# Tuning a minibinder against ferrous iron transport protein A

The starting design is a 91-residue minibinder that lays one strand and one helix against ferrous iron transport protein A from Clostridium. All structures and effects on binding described here are computed by a predictive model, and none has been measured.

Target sequence: MGGIPLTFLNIGEKGIVEIIEGSDTITKRLYEMGINKGSNIEIVKNDFGPLIVSLTGSRIAISKGLAQKILINKR

Starting design: EEEEEEELGVVISARIIANEFGASLSEAEEIRRHIDDILDEAGERLVEERPDVLAVQREEGKFVALFDPDDDIDDVRSALISALEEVLESQ

Here is the predicted structure of the unmutated complex.
Amino acid sequence: MGGIPLTFLNIGEKGIVEIIEGSDTITKRLYEMGINKGSNIEIVKNDFGPLIVSLTGSRIAISKGLAQKILINKR
Amino acid sequence: EEEEEEELGVVISARIIANEFGASLSEAEEIRRHIDDILDEAGERLVEERPDVLAVQREEGKFVALFDPDDDIDDVRSALISALEEVLESQ
């Protein structure tokens, strides 16, 4: 049980955050951005550059290194 | 109580405050959308161009950057300003 890294989703795919693999500080900061267990995330762009995702009310550009630590269940 | 000093960034909150006195509601909304588009593009450029910037969020005129705690906050702010200037010049 776990999830797959957020970076594995393609444009237009959606996921629900299962767990964040990082320090308490990273997890808290992502929570403040709206990324926590149960959050719905949609991939807007996944190419050579940063991962672009959409949440309710915001858009976030995330480095691939950080995005790999966000594990989701594909929906 | 554990308080960990982290290697990861300080949140920089940048707010573009529009002067809404004298502006109609439709003008204010359109200006806000343009600012949001500019912020979105600048944030993408910043994350792409600087490996020490881990994420950038745009939410209703608020710009939040997560960056490496060893970075000079003034240097990150200068990079943000440069990215914004480049986006504005491309308009």

The binder's second strand pairs with the target, its L54, V56 and R58 making backbone hydrogen bonds to target S63, A61 and R59, respectively. Binder A55 and Q57 lie against target M33. From the binder's second helix, E44 forms a salt bridge with target K45, while V47 and E48 cover target P50. Binder L8 and L66 meet target I26 and R29, respectively.

Each mutant is made from, and compared with, the running best, initially the starting design. Mutations always refer to the binder.

## 1. V47->L

The predicted effect is negative. In the second helix, valine fits against target P50, A61 and S63, whereas leucine reaches only P50 and A61. The longer, differently branched side chain probably suits this spot less well, and valine stays.

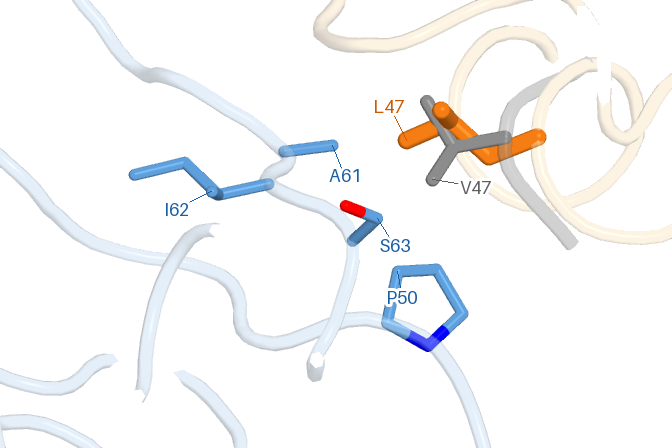
V47->L beside target P50, A61, I62 and S63, with the old side chain gray, the new one orange and target residues blue. Here and below, any dashes link polar atoms that lie close in one sampled model; the text counts only contacts that most of the models share.

## 2. E48->I/A55->D

This pair has a strongly negative predicted effect and is discarded. Originally, binder E48 touches target P50 and binder A55 touches target M33, but the mutant cannot be placed reliably on the target. Burying an aspartate against methionine is a plausible cause, although the two mutations are not separated here.

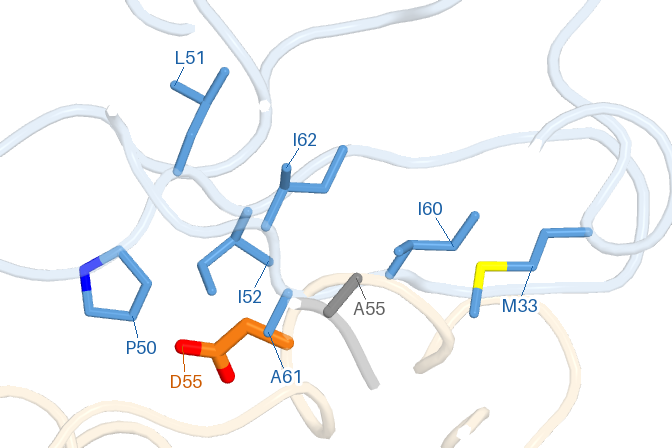
A55->D laid onto the earlier pose, near target M33, I60, A61 and I62.

## 3. E6->S/I17->L

The predicted effect is neutral. Serine at loop position 6 gains a hydrogen bond to target R29 where glutamate had no stable contact, and position 17, in the first helix, stays off the interface. The new bond brings no net advantage, so neither mutation is kept.

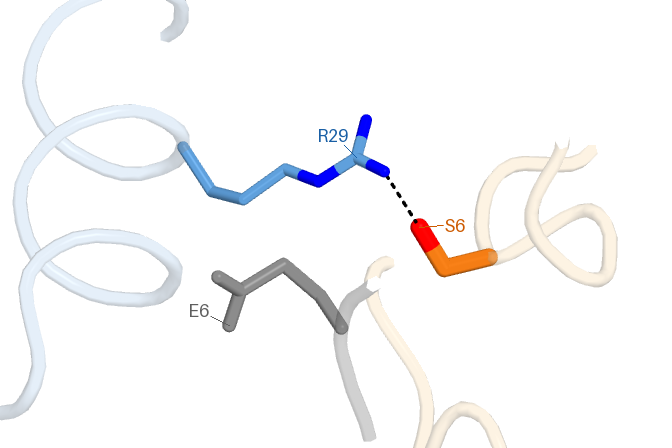
E6->S near target R29, with the old binder laid onto the new pose.

## 4. E59->K

Here the predicted effect is positive, and the mutant becomes the running best. Both side chains rest against target S58 from the binder's second strand, while binder D40 newly contacts target R59. Removing a negative charge may help this part of the interface settle, though the contacts do not establish why.

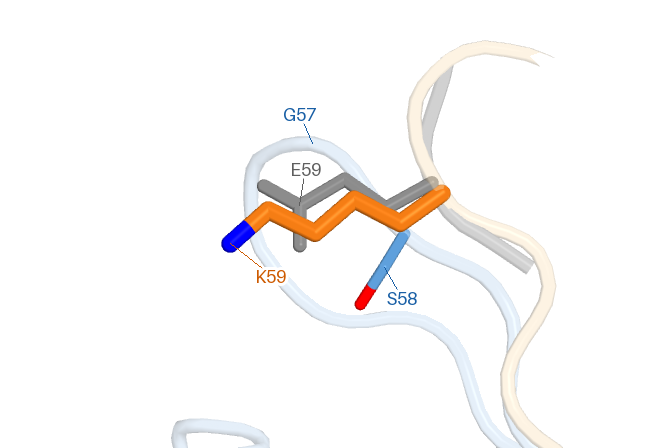
E59->K beside target G57 and S58.

## 5. I31->V

Shortening this side chain has a positive predicted effect. Neither residue makes a lasting target contact from its place in the second helix, so the contacts offer no explanation. An adjustment within the binder's fold is possible. V31 joins the running best.

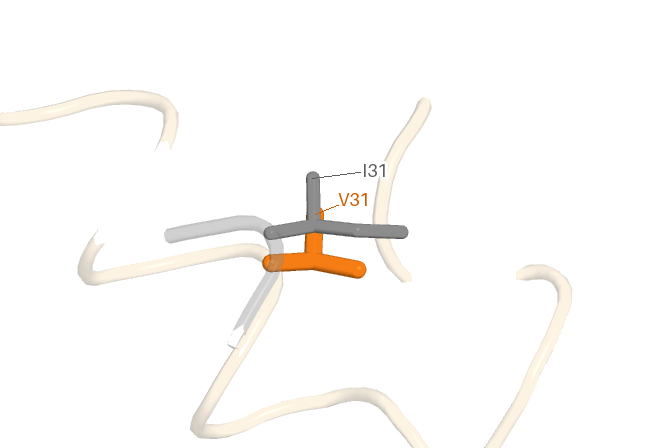
I31->V, with no target residue close enough to be drawn.

## 6. E48->A

The mutation is neutral in the prediction and is not retained. Alanine still touches target P50 from the second helix, suggesting that glutamate's length and charge are dispensable. This tolerance adds to the suspicion of A55->D in mutant 2, without clearing isoleucine at position 48.

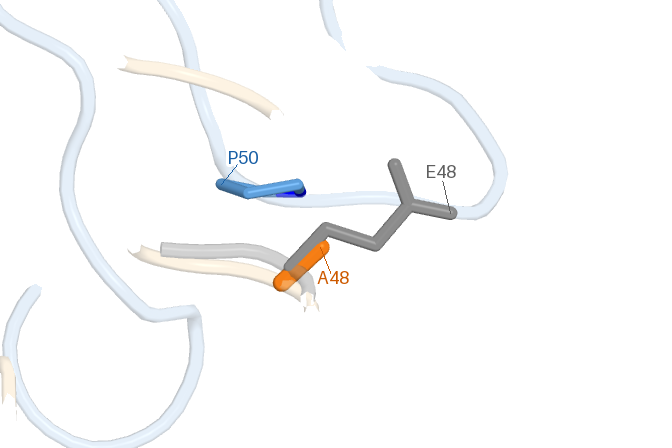
E48->A next to target P50.

## 7. Q57->A

A negative effect is predicted, so glutamine stays. From the second strand, it hydrogen-bonds to target S58 and the backbone of target M33, and lies against both residues and target I60. Alanine still touches M33 and I60 but loses the hydrogen bonds. Binder E44 also leaves target P50, and binder K59 leaves target S58. Glutamine's combination of reach and a polar tip appears to steady the wider interface.

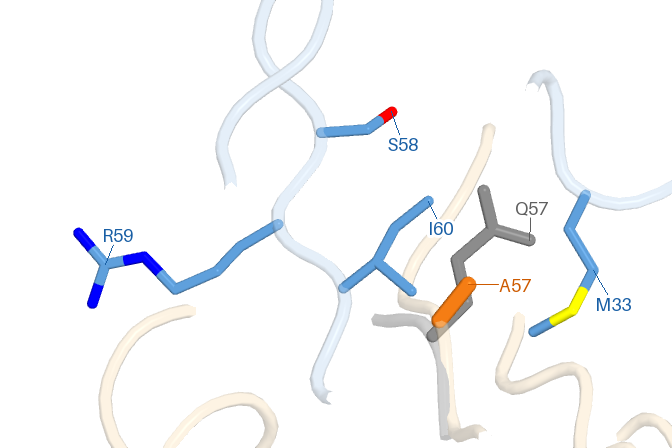
Q57->A among target M33, S58, R59 and I60.

## 8. V64->S/A65->V

Together these give a positive predicted effect, and both enter the running best. In the third strand, position 64 grazes target M33 before and after, while the new V65 just reaches it. Binder E7 also gains contact with target R29. A small shift in seating could be responsible, but neither mutation can be credited alone.

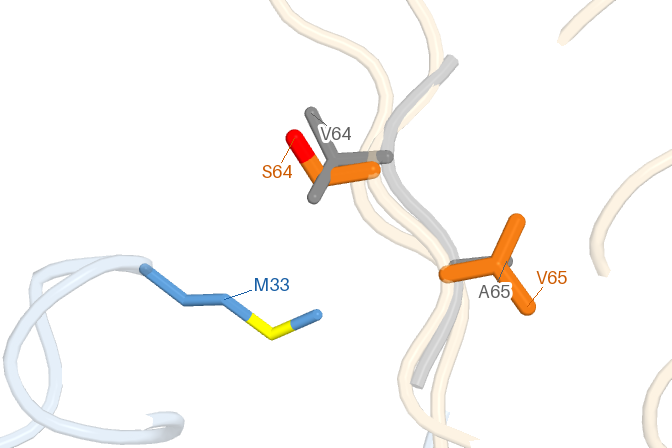
V64->S/A65->V near target M33.

## 9. E5->I/Q57->A

The predicted effect of this combination is negative, and it is dropped. Loop position 5 has no stable target contact with either residue. Alanine at 57 again loses the hydrogen bonds and now touches only target I60. Binder L66 reaches target M33, while binder E7 leaves target R29. Given mutant 7, losing the glutamine is the likely cause.

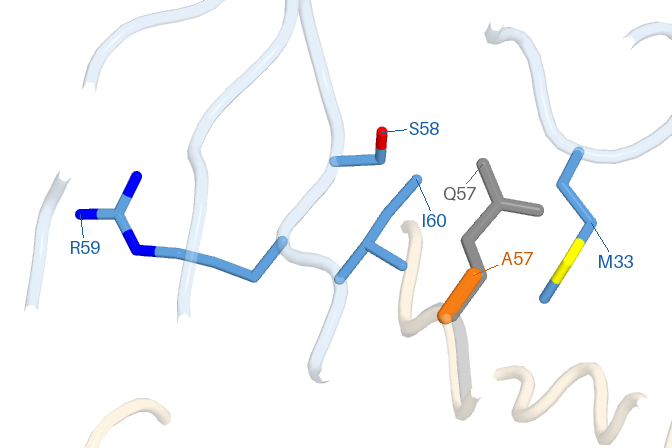
Q57->A in the double mutant, with target M33, S58, R59 and I60.

## 10. V56->E

The predicted effect is severely negative. Valine pairs through its backbone with target A61, whereas the glutamate mutant has no dependable bound arrangement. Glutamate has the same backbone groups, but it favors strands less than branched valine does and is costly to bury. Either property could upset the pairing, and V56 remains.

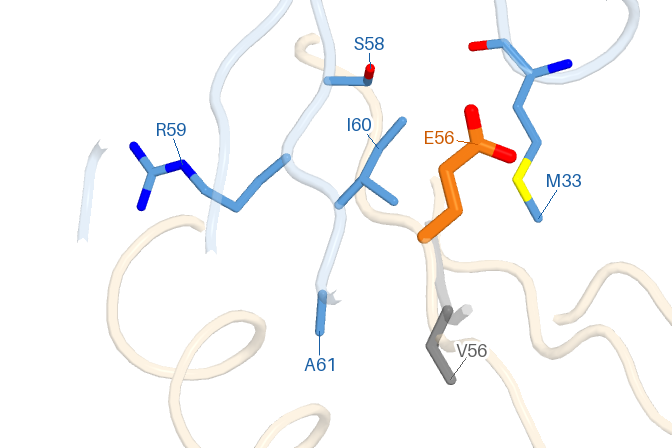
V56->E laid onto the earlier pose, near target M33, R59, I60 and A61.

## 11. E3->W/R58->K

For this pair the predicted effect is negative, and neither mutation is kept. Loop position 3 trades a glancing contact with target T25 for one with target R29, which binder E7 no longer touches. Lysine at strand position 58 preserves the backbone bond to target R59 and avoids the close approach of like charges seen with arginine. That apparent relief yields no net benefit, and the loss cannot be assigned to one mutation.

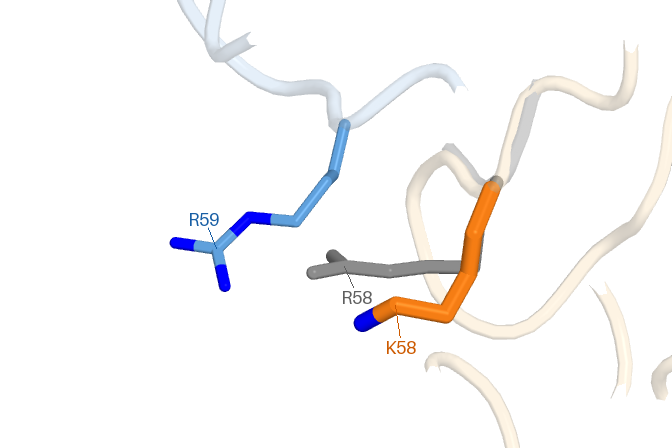
R58->K beside target R59.

## 12. E7->D

Shortening this acid has a neutral predicted effect. Both loop residues lie against target R29 and near the like-charged target E32. With the same contacts and charge, the running best is unchanged.

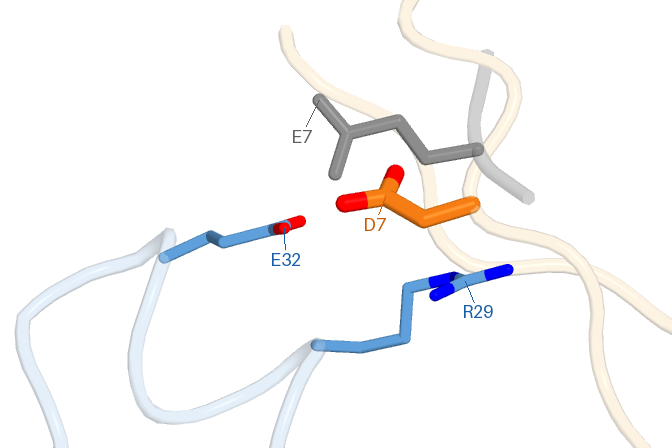
E7->D near target R29 and E32.

## 13. D40->R

Reversing this charge has a large negative predicted effect. In the running best, the aspartate in the second helix forms a salt bridge with target R59, while arginine finds no stable partner. Binder E44 also loses packing against target K45, and binder E7 against target R29. Replacing attraction with repulsion probably unsettles the helix, so D40 stays.

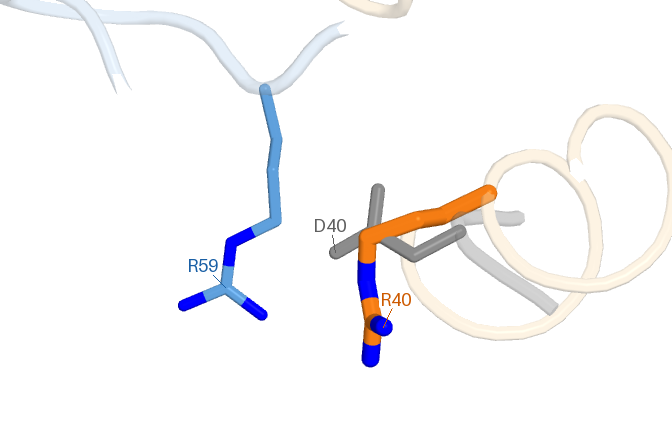
D40->R near target R59.

## 14. E3->V/E5->V

The predicted effect is negligible, and the pair is not adopted. Binder position 3 gives up its faint contact with target T25, position 5 remains free, and binder E7 leaves target R29. These loop contacts seem to contribute little.

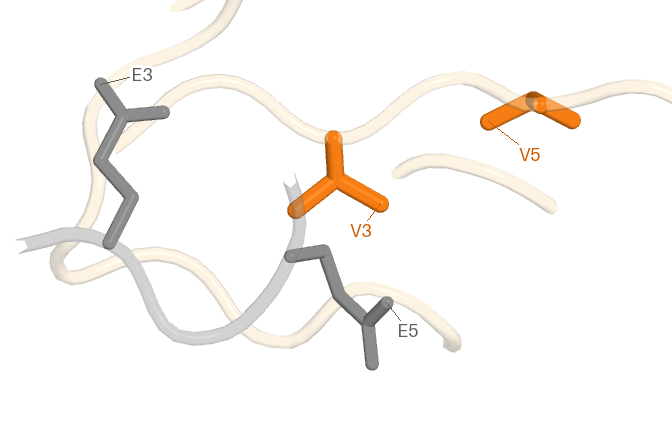
E3->V/E5->V with the old binder laid onto the new pose and no target residue close enough to be drawn.

## 15. E7->R

This charge reversal is neutral in the prediction, so glutamate remains. Arginine loses the contact with target R29 and forms no lasting pair with target E32. Since glutamate, aspartate and arginine fare alike, this loop position appears indifferent to charge.

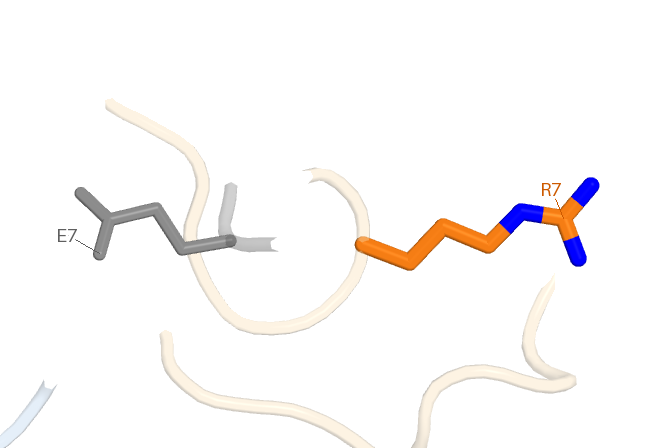
E7->R with the old binder laid onto the new pose and no target residue close enough to be drawn.

## 16. R58->Y

The effect is predicted to be strongly negative, and arginine is retained. Tyrosine keeps the strand's backbone bond to target R59 and removes the like-charge pairing, while binder E7 leaves target R29. These contacts do not explain so large a loss. As both mutants that replace binder R58 fall behind, its side chain may support the binder's own structure.

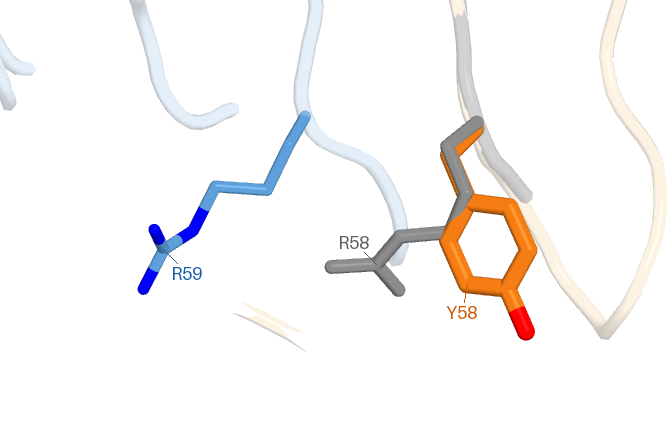
R58->Y beside target R59.

## 17. K59->S

The predicted effect is neutral, and lysine is kept. Serine maintains the strand's contact with target S58 and adds a hydrogen bond to the backbone of target G57, while binder E7 leaves target R29. Because serine matches lysine, the gain in mutant 4 may owe more to removing glutamate than to adding a positive charge.

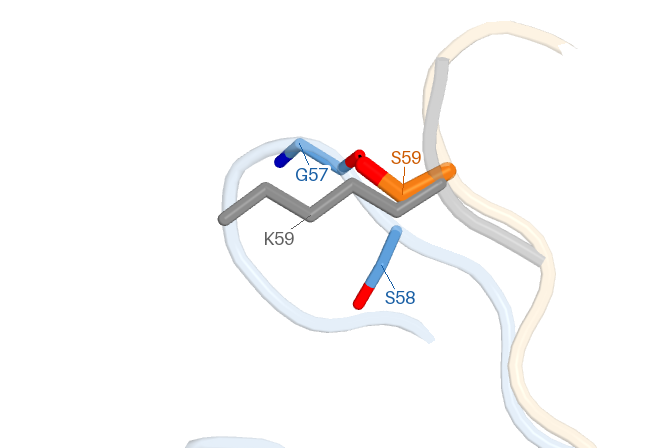
K59->S beside target G57 and S58.

## The resulting design

The overall best is mutant 8, which carries I31->V/E59->K/V64->S/A65->V. Its predicted binding is far better than that of the starting design, and its interface is modelled with confidence.

Final design: EEEEEEELGVVISARIIANEFGASLSEAEEVRRHIDDILDEAGERLVEERPDVLAVQRKEGKFSVLFDPDDDIDDVRSALISALEEVLESQ

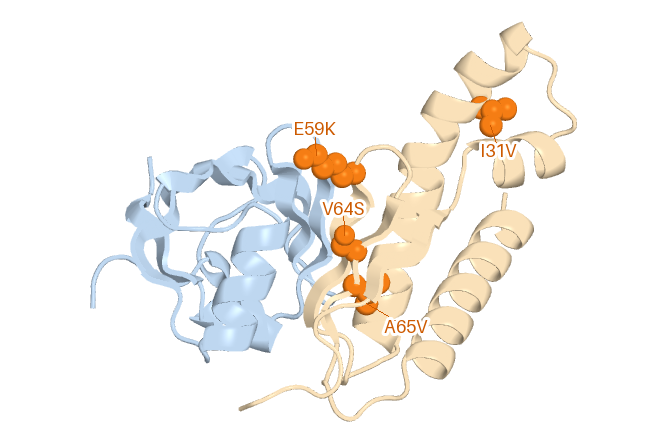
The whole final complex, with the target pale blue, the binder pale orange and side chains that differ from the start as orange spheres.

## What this target wants

The predictions favor a strand that pairs with target R59, A61 and S63 through binder positions 58, 56 and 54. Along it, they prefer valine to glutamate at 56, a hydrogen-bonding glutamine to alanine at 57, and arginine to tyrosine at 58. Lysine or serine serves better than glutamate at 59. A small nonpolar residue at 55, facing target M33 and I62, looks prudent, although aspartate there was tested only in a pair.

On the helix, the predictions favor an acid at binder position 40 opposite target R59 and a compact valine at 47 against target P50. Binder E44 bridges to target K45 but was never varied, and position 48 accepts alanine. Binder V31 and the S64/V65 pair are favored despite little or no direct contact, while varying the amino-terminal loop brings no gain. The mutations most clearly disfavored put an acid at 56, arginine at 40 or tyrosine at 58.